Designing a nanobody against a cellobiose-specific PTS IIA component

A phenylalanine on the first helix of the target offers a broad aromatic face in a site otherwise rich in glutamates. The target is the cellobiose-specific IIA component of a phosphotransferase system (PTS) from Eubacteriales, and the binder is a 116-residue nanobody. Structures and outcomes alike are computed here, and none is measured in an assay.

Target sequence: MEMNEMVIFGIISNAGNARGFAYEAIEAAEKSEFEKADALLKEGHEAIGEAHKFQTEMIHAEAQGNHIEFNIILVHAQDHLMTAMSELNMAEKFIKLYRKMEEKCGGSK

Starting nanobody: EVQLVESGGGLVQAGGSLGLSCSASGLTLSRYIVGWYRQAPGKQREFVARIAGNGLTDYADTVKGRFTISRDNAKNTVYLQMNSLKPEDTAVYYCSSIRNPEDEYWGQGTLVTVSS

Backbone model:
Amino acid sequence: MEMNEMVIFGIISNAGNARGFAYEAIEAAEKSEFEKADALLKEGHEAIGEAHKFQTEMIHAEAQGNHIEFNIILVHAQDHLMTAMSELNMAEKFIKLYRKMEEKCGGSK
Amino acid sequence: EVQLVESGGGLVQAGGSLGLSCSASGLTLSRYIVGWYRQAPGKQREFVARIAGNGLTDYADTVKGRFTISRDNAKNTVYLQMNSLKPEDTAVYYCSSIRNPEDEYWGQGTLVTVSS
Repeated sequence: MEMNEMVIFGIISNAGNARGFAYEAIEAAEKSEFEKADALLKEGHEAIGEAHKFQTEMIHAEAQGNHIEFNIILVHAQDHLMTAMSELNMAEKFIKLYRKMEEKCGGSK
Repeated sequence: EVQLVESGGGLVQAGGSLGLSCSASGLTLSRYIVGWYRQAPGKQREFVARIAGNGLTDYADTVKGRFTISRDNAKNTVYLQMNSLKPEDTAVYYCSSIRNPEDEYWGQGTLVTVSS
């Protein structure tokens, strides 16, 4: 397995999955589909977890003396992960907001 | 039970084209990195192409510009379009899916033979 390329690809792809789930969750909450929004948010957190497993593989390789070649694309992969985490956190806030709006309107909406 | 099934292999003349597909049961391919690998007789298995659930793709230098990987999430299927085939592309082509380094599945392979 080509460690460096797979780690980079694994981080970027899972961060992208998490971002996609975050925005789908917001869309579901906007339509008052809160069970769906909650499930999508959970999927986003699971995708972040998968990305972390690739990061752990990178740490494991370093501990075994198999140094990961540092490059700008690896840095870019970390940026994807960090922004996806932030977007998931914001999605959680939007879902809470939509839920409160539904409650204040007495579910009449 | 997880299964990956490759299809579309066969005999093709050099310069020709061939489309491979990888269909999955027991897992949702859109949540996995799906890859194509190949192994020629007497050689080690080598990376060909991969696609993530979000559509991000990566190719080996030896196939870049000739092969295209794509996915159809509705059919739970990943495709490899192989153009401008060379005798050196002759190999058994394997589909793989990986969610993380410890969650990986492989198909049984499909033979592609490129004749001169």

Numbering runs sequentially along each chain, with no antibody scheme. The phenylalanine is target Phe9, initially contacted by binder Ile33, Arg50, Ala52, Leu56 and Asp58. Every substitution is in the binder's loops (CDR1, CDR2 or CDR3), and each trial modifies the current lead and is compared with it.

Trial 1. Together, p.Arg31Tyr (CDR1), p.Leu56Ala (CDR2) and p.Asn100Ile (CDR3) are predicted to destabilize the complex greatly. In the current lead, Arg31 pairs with target Glu43 and rests on Phe21, Leu56 covers target Phe9 and Ile12, and Asn100 hydrogen-bonds to target Glu50. The variant cannot be placed reliably, plausibly because it gives up a charge, nonpolar bulk and a hydrogen-bond donor at once.

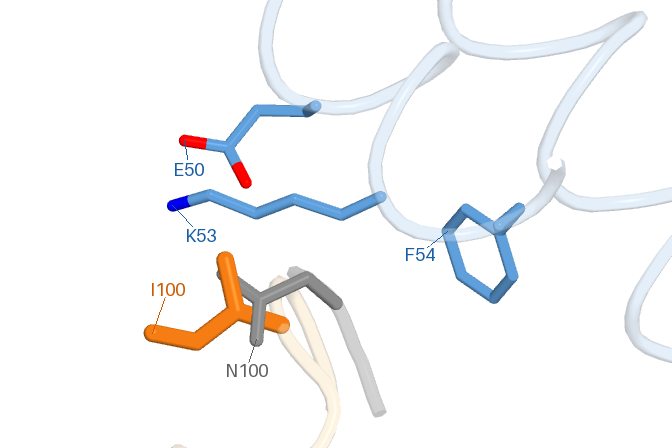
Close-up of p.Asn100Ile laid onto the earlier pose near target Glu50, Lys53 and Phe54, with the old side chain gray, the new one orange and target residues blue. Each close-up shows one of several predicted models, with close polar atoms joined by dashes; the text counts only contacts that most of the models share.

Trial 2. The pair p.Ile33Ala (CDR1) and p.Arg99Glu (CDR3) is computed to be strongly unfavorable. Alanine offers target Phe9 less surface than isoleucine does. Arg99 forms salt bridges with target Glu46 and Glu50, which a glutamate would probably repel. No dependable binding geometry emerges to confirm either explanation.

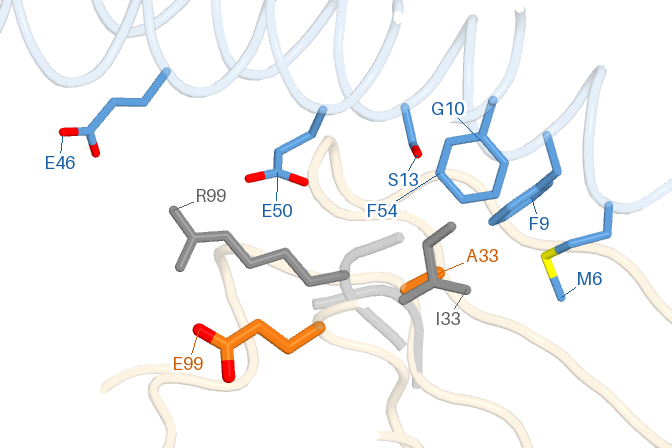
p.Arg99Glu and p.Ile33Ala on the earlier pose, with target Phe9, Glu46 and Glu50.

Trial 3. With p.Arg31Gly (CDR1) and p.Pro101Val (CDR3), a large destabilization is predicted. Glycine has no side chain to reach target Phe21 or Glu43. Pro101 lies against target Lys53, Phe54 and Glu57, and its ring restrains the backbone, so valine may loosen the loop. The variant's placement is uncertain.

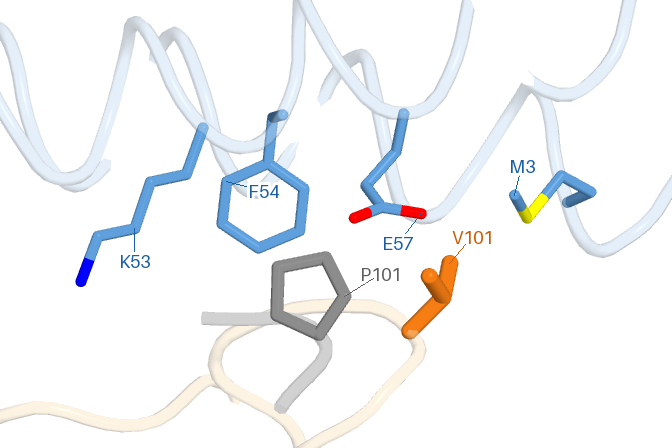
p.Pro101Val beside target Lys53, Phe54 and Glu57.

Trial 4. Combining p.Asn54Asp (CDR2) with p.Pro101Leu (CDR3) is computed to be very unfavorable. Asn54 only grazes target Ile12, Ser13, Gly16 and Asn17, but aspartate adds negative charge near an acidic site, while leucine removes the proline ring. Either could matter, and the modelled complex is too uncertain to tell.

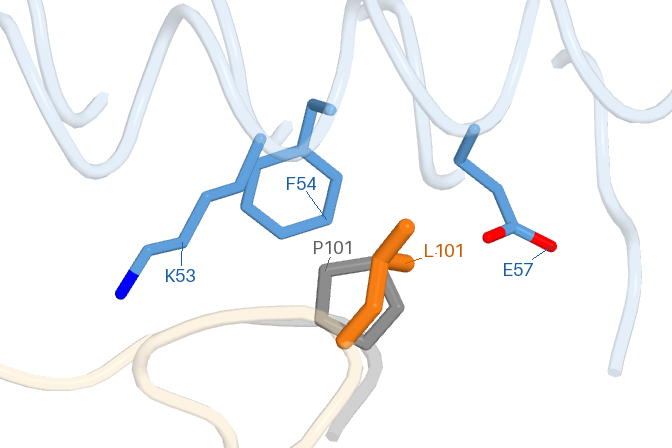
p.Pro101Leu on the earlier pose, facing target Lys53, Phe54 and Glu57.

Trial 5. Pairing p.Tyr32His (CDR1) with p.Pro101Leu (CDR3) is predicted to destabilize the complex. Tyr32 has no consistent target contact to lose, so suspicion falls on the proline and its fit against target Phe54. However, no reliable pose results, and histidine could also disturb CDR1.

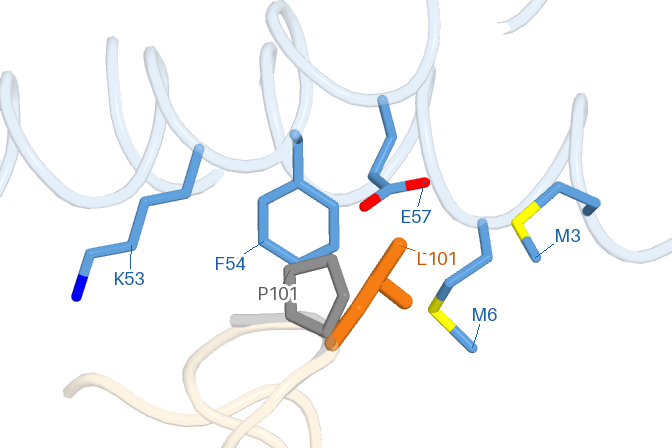
p.Pro101Leu with target Met6, Lys53, Phe54 and Glu57.

Trial 6. The set p.Arg31Gln (CDR1), p.Ile51Glu (CDR2) and p.Arg99Thr (CDR3) is computed to be highly unfavorable. It removes the arginines that pair with target Glu43, Glu46 and Glu50, and adds an acid where Ile51 brushes target Phe9. Poorer charge matching is a reasonable inference, although the variant finds no convincing position.

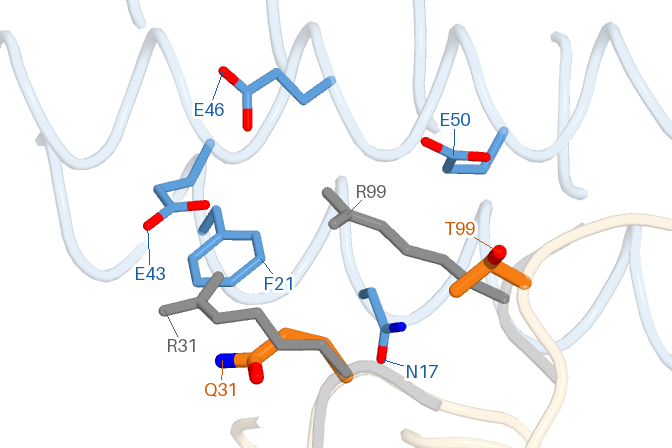
p.Arg31Gln and p.Arg99Thr on the earlier pose, near target Phe21, Glu43, Glu46 and Glu50.

Trial 7. Destabilization is predicted for p.Leu56Val (CDR2) with p.Asn100Asp (CDR3). Valine shortens the side chain covering target Phe9 and Ile12. Aspartate resembles asparagine in shape, but replaces a hydrogen-bond donor with a negative charge beside target Glu50. The new contacts cannot be read with confidence.

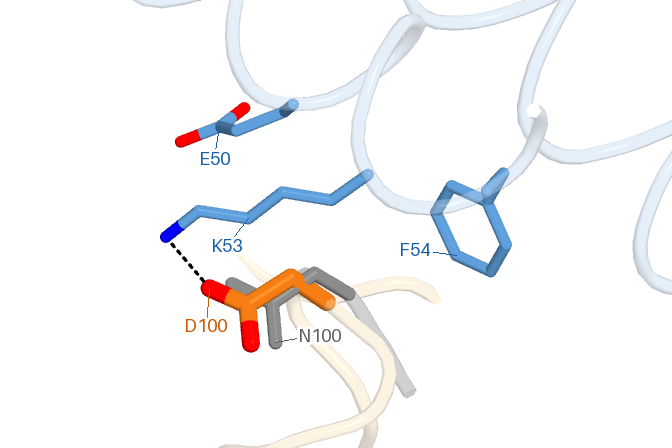
p.Asn100Asp next to target Glu50, Lys53 and Phe54.

Trial 8. Introducing p.Ile33Phe (CDR1) and p.Arg99Val (CDR3) is predicted to destabilize the complex severely. A rigid ring may crowd target Phe9 where isoleucine fits, and short, branched valine can neither pair with target Glu46 and Glu50 nor match arginine's reach. Without a trustworthy pose, both remain conjectures.

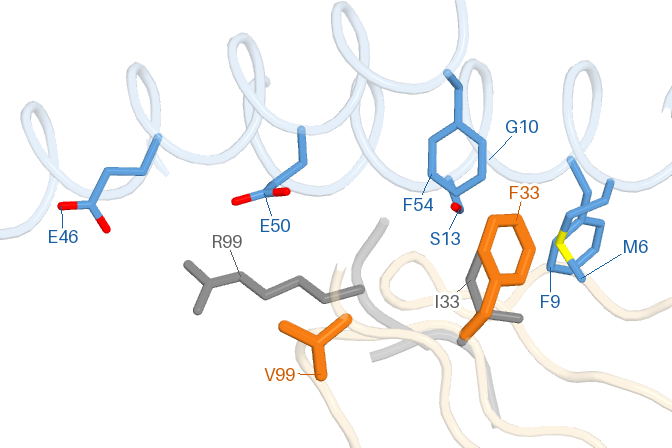
p.Ile33Phe and p.Arg99Val on the earlier pose, with target Phe9, Glu46 and Glu50.

Trial 9. The substitutions p.Asn54Gln (CDR2) and p.Arg99Met (CDR3) are computed to be roughly neutral and are not kept. Gln54 settles against target Ser13 and Gly16. Met99 loses both salt bridges but still lies along target Glu50 and gains a backbone hydrogen bond to target Asn14. Binder Arg31 gains one to target Asn17, and Ile33 reaches target Met6. Arg99's charge therefore appears replaceable when other contacts compensate.

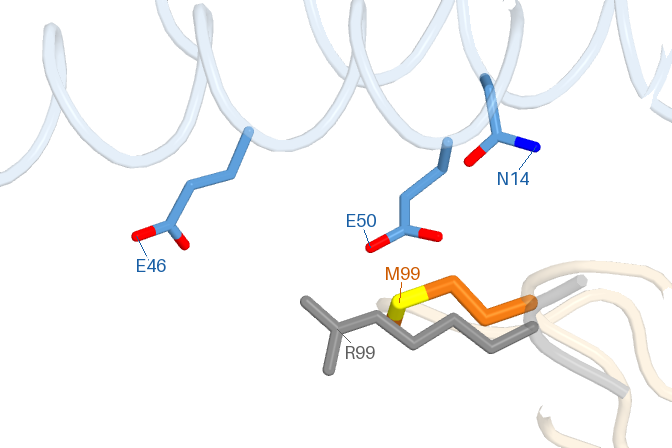
p.Arg99Met among target Asn14, Glu46 and Glu50.

Trial 10. Together, p.Ile33Leu (CDR1) and p.Arg99Leu (CDR3) are predicted to stabilize the complex, and this variant becomes the current lead. Leu33 stays on target Phe9, while Leu99 trades the salt bridges for a backbone hydrogen bond to target Asn14 and remains against Glu50. Binder Arg31 and Gly53 gain backbone hydrogen bonds to target Asn17 and Ser13, respectively. Arg50 now pairs with target Glu5 and leaves Met6, and Ala52 leaves Phe9. The leucines may let the loops seat better along the first helix.

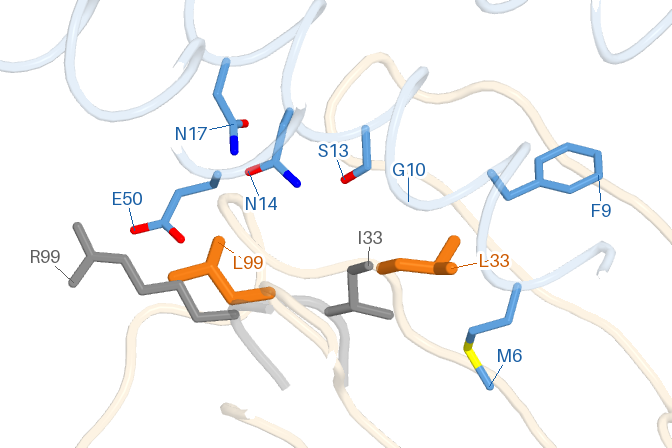
p.Arg99Leu and p.Ile33Leu with target Phe9, Ser13, Asn14 and Glu50.

Trial 11. A strongly unfavorable result is computed for p.Tyr32Trp and p.Leu33Asn (CDR1) with p.Arg50Leu (CDR2). Asparagine puts a polar amide against target Phe9, leucine cannot keep Arg50's salt bridge to target Glu5, and tryptophan adds bulk near target Ser13. The binder's position becomes uncertain, leaving the individual effects unresolved.

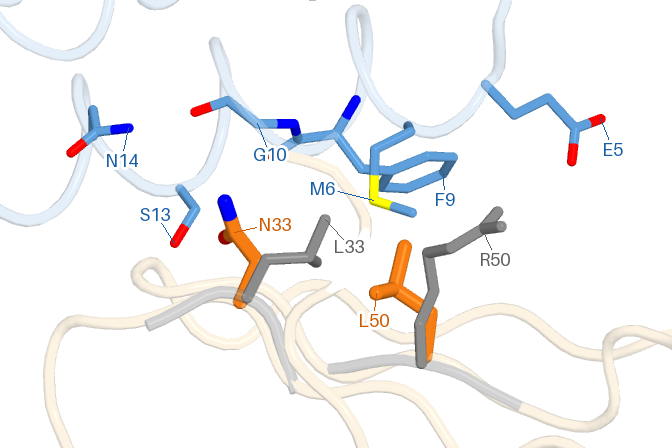
p.Leu33Asn and p.Arg50Leu on the earlier pose, near target Glu5, Phe9 and Ser13.

Trial 12. In CDR3, p.Leu99Trp and p.Asn100Tyr are predicted to destabilize the complex sharply. Leu99 and Asn100 both sit against target Glu50, with target Asn14 and Lys53 on either side. Two large rings may not fit there, though no credible pose is available to show a clash.

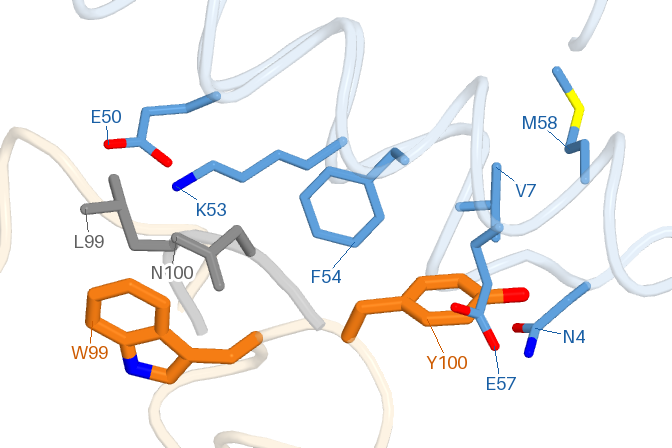
p.Leu99Trp and p.Asn100Tyr on the earlier pose, with target Glu50, Lys53 and Phe54.

Trial 13. The trio p.Leu29Phe (CDR1), p.Asn54Arg (CDR2) and p.Glu104Tyr (CDR3) is computed to be strongly favorable, and all three carry forward. Where asparagine only skims the surface, Arg54 stretches across target Gly16, Asn17 and Gly20 to form a salt bridge with Glu24. The glycines presumably leave room for its long side chain. Tyr104 removes an acid and newly contacts target Met1, while Phe29, like leucine, makes no lasting contact. Binder Leu33 gains contact with target Ser13 as Gly53 loses its hydrogen bond there. Arg54 offers the clearest explanation, but its share is not isolated.

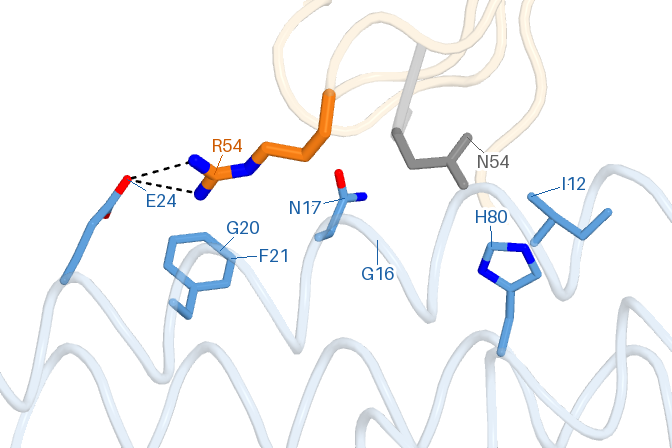
p.Asn54Arg with target Gly16, Asn17, Gly20 and Glu24.

Trial 14. Within CDR2, p.Arg50Ser and p.Arg54Lys are predicted to cause a large destabilization. Serine is too short to reproduce Arg50's contacts with target Glu5 and Phe9. Lysine keeps the charge facing target Glu24 but lacks arginine's flat, multiply hydrogen-bonding tip. The pose is unreliable, and lysine's own effect is unknown.

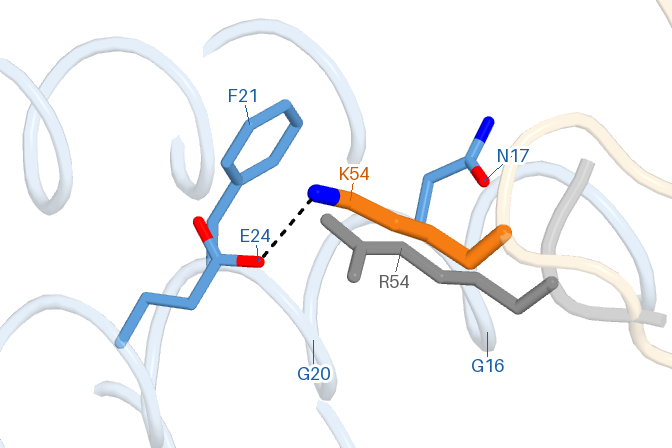
p.Arg54Lys near target Gly16, Asn17, Gly20 and Glu24.

Trial 15. Combining p.Tyr32Arg (CDR1), p.Gly53Phe (CDR2) and p.Tyr104Phe (CDR3) is computed to be very unfavorable. Phe53 gains contact with target Asn17, but Arg32 finds no steady partner and Phe104 leaves target Met1. Binder Leu33 loses target Ser13, Leu99 loses its bond to Asn14, and Arg50 switches from Glu5 to Glu2. New contacts from binder Phe47 to Glu2 and Ala52 to Phe9 do not compensate. Bulk at position 53 may push the binder out of register.

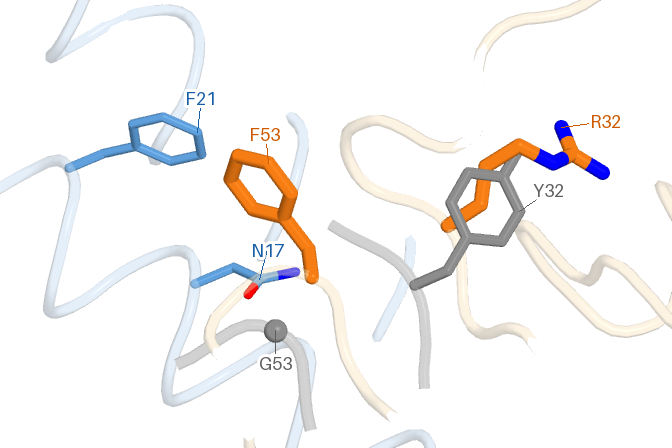
p.Gly53Phe and p.Tyr32Arg with target Asn17 and Phe21.

Trial 16. With p.Arg50Lys (CDR2) and p.Tyr104Ala (CDR3), the complex is predicted to be greatly destabilized. Lysine could still pair with target Glu5 but may cover Phe9 less well, and alanine removes the ring that meets target Met1. No confident geometry emerges to separate the two.

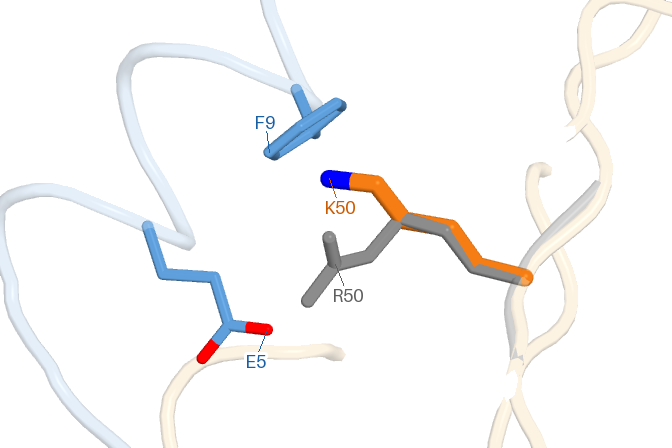
p.Arg50Lys on the earlier pose, beside target Glu5 and Phe9.

Trial 17. The pair p.Ser30Thr (CDR1) and p.Asn100Thr (CDR3) is predicted to stabilize the complex and joins the current lead. Thr30 gives up serine's faint touch on target Asn17. Thr100 lies against target Glu50 and Lys53 without asparagine's hydrogen bond. Binder Arg31 gains a salt bridge to Glu50, and Gly53 recovers its backbone bond to target Ser13. These gains may outweigh binder Glu102 approaching the like-charged target Glu57.

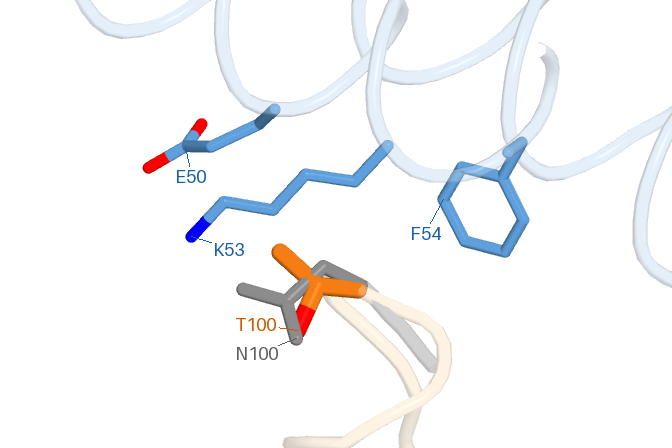
p.Asn100Thr with target Glu50, Lys53 and Phe54.

Trial 18. Together, p.Tyr32Phe and p.Leu33Gly (CDR1) with p.Arg50Gly (CDR2) are computed to be highly unfavorable. Phe32 grazes target Ser13 as tyrosine does. Gly33 gains a backbone hydrogen bond to Ser13 but no longer covers target Phe9, while Gly50 scarcely reaches that ring and loses the Glu5 salt bridge. Binder Asp58 also leaves Phe9, and Tyr104 loses a hydrogen bond to the target Met1 backbone. Uncovering Phe9 is probably a major cost.

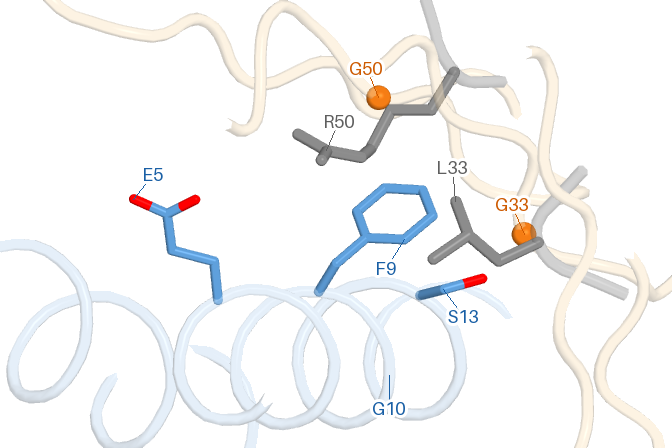
p.Leu33Gly and p.Arg50Gly near target Glu5, Phe9 and Ser13.

The best design overall comes from trial 17. It carries p.Leu29Phe, p.Ser30Thr, p.Ile33Leu, p.Asn54Arg, p.Arg99Leu, p.Asn100Thr and p.Glu104Tyr, has a confidently modelled interface, and is predicted to form a far more stable complex than the starting nanobody.

Final nanobody: EVQLVESGGGLVQAGGSLGLSCSASGLTFTRYLVGWYRQAPGKQREFVARIAGRGLTDYADTVKGRFTISRDNAKNTVYLQMNSLKPEDTAVYYCSSILTPEDYYWGQGTLVTVSS

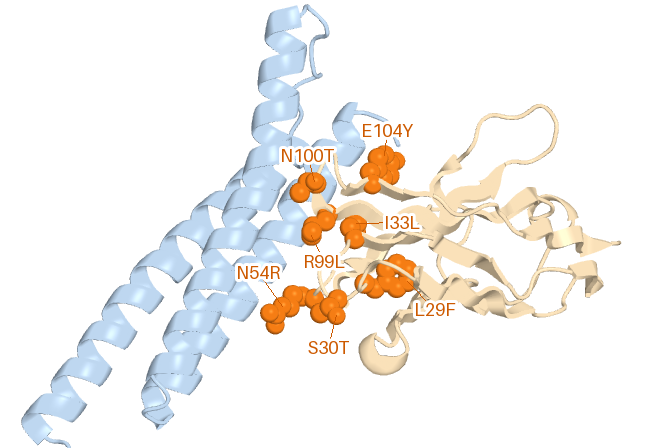
The whole final complex, with the target pale blue, the binder pale orange and side chains that differ from the start as orange spheres.

What does this target want? Every trial combines substitutions, so each positional preference is an inference. The predictions favor covering target Phe9 with a medium aliphatic side chain at binder position 33 and with Arg50, which also pairs with target Glu5. They favor two further arginines: Arg54, reaching target Glu24, and Arg31, resting on target Phe21 and pairing with Glu46 and Glu50.

They also favor a close fit, with binder Gly53 against target Ser13, leucine at 99 and a small, uncharged threonine at 100 beside target Glu50. Binder Ile98 and Pro101 cover target Phe54, and Tyr104 meets target Met1 and Met6. The computed results argue against adding acids near the target's glutamates, placing large rings at 33, 53, 99 or 100, shrinking the side chains around Phe9, and replacing Arg31, Arg50 or Pro101.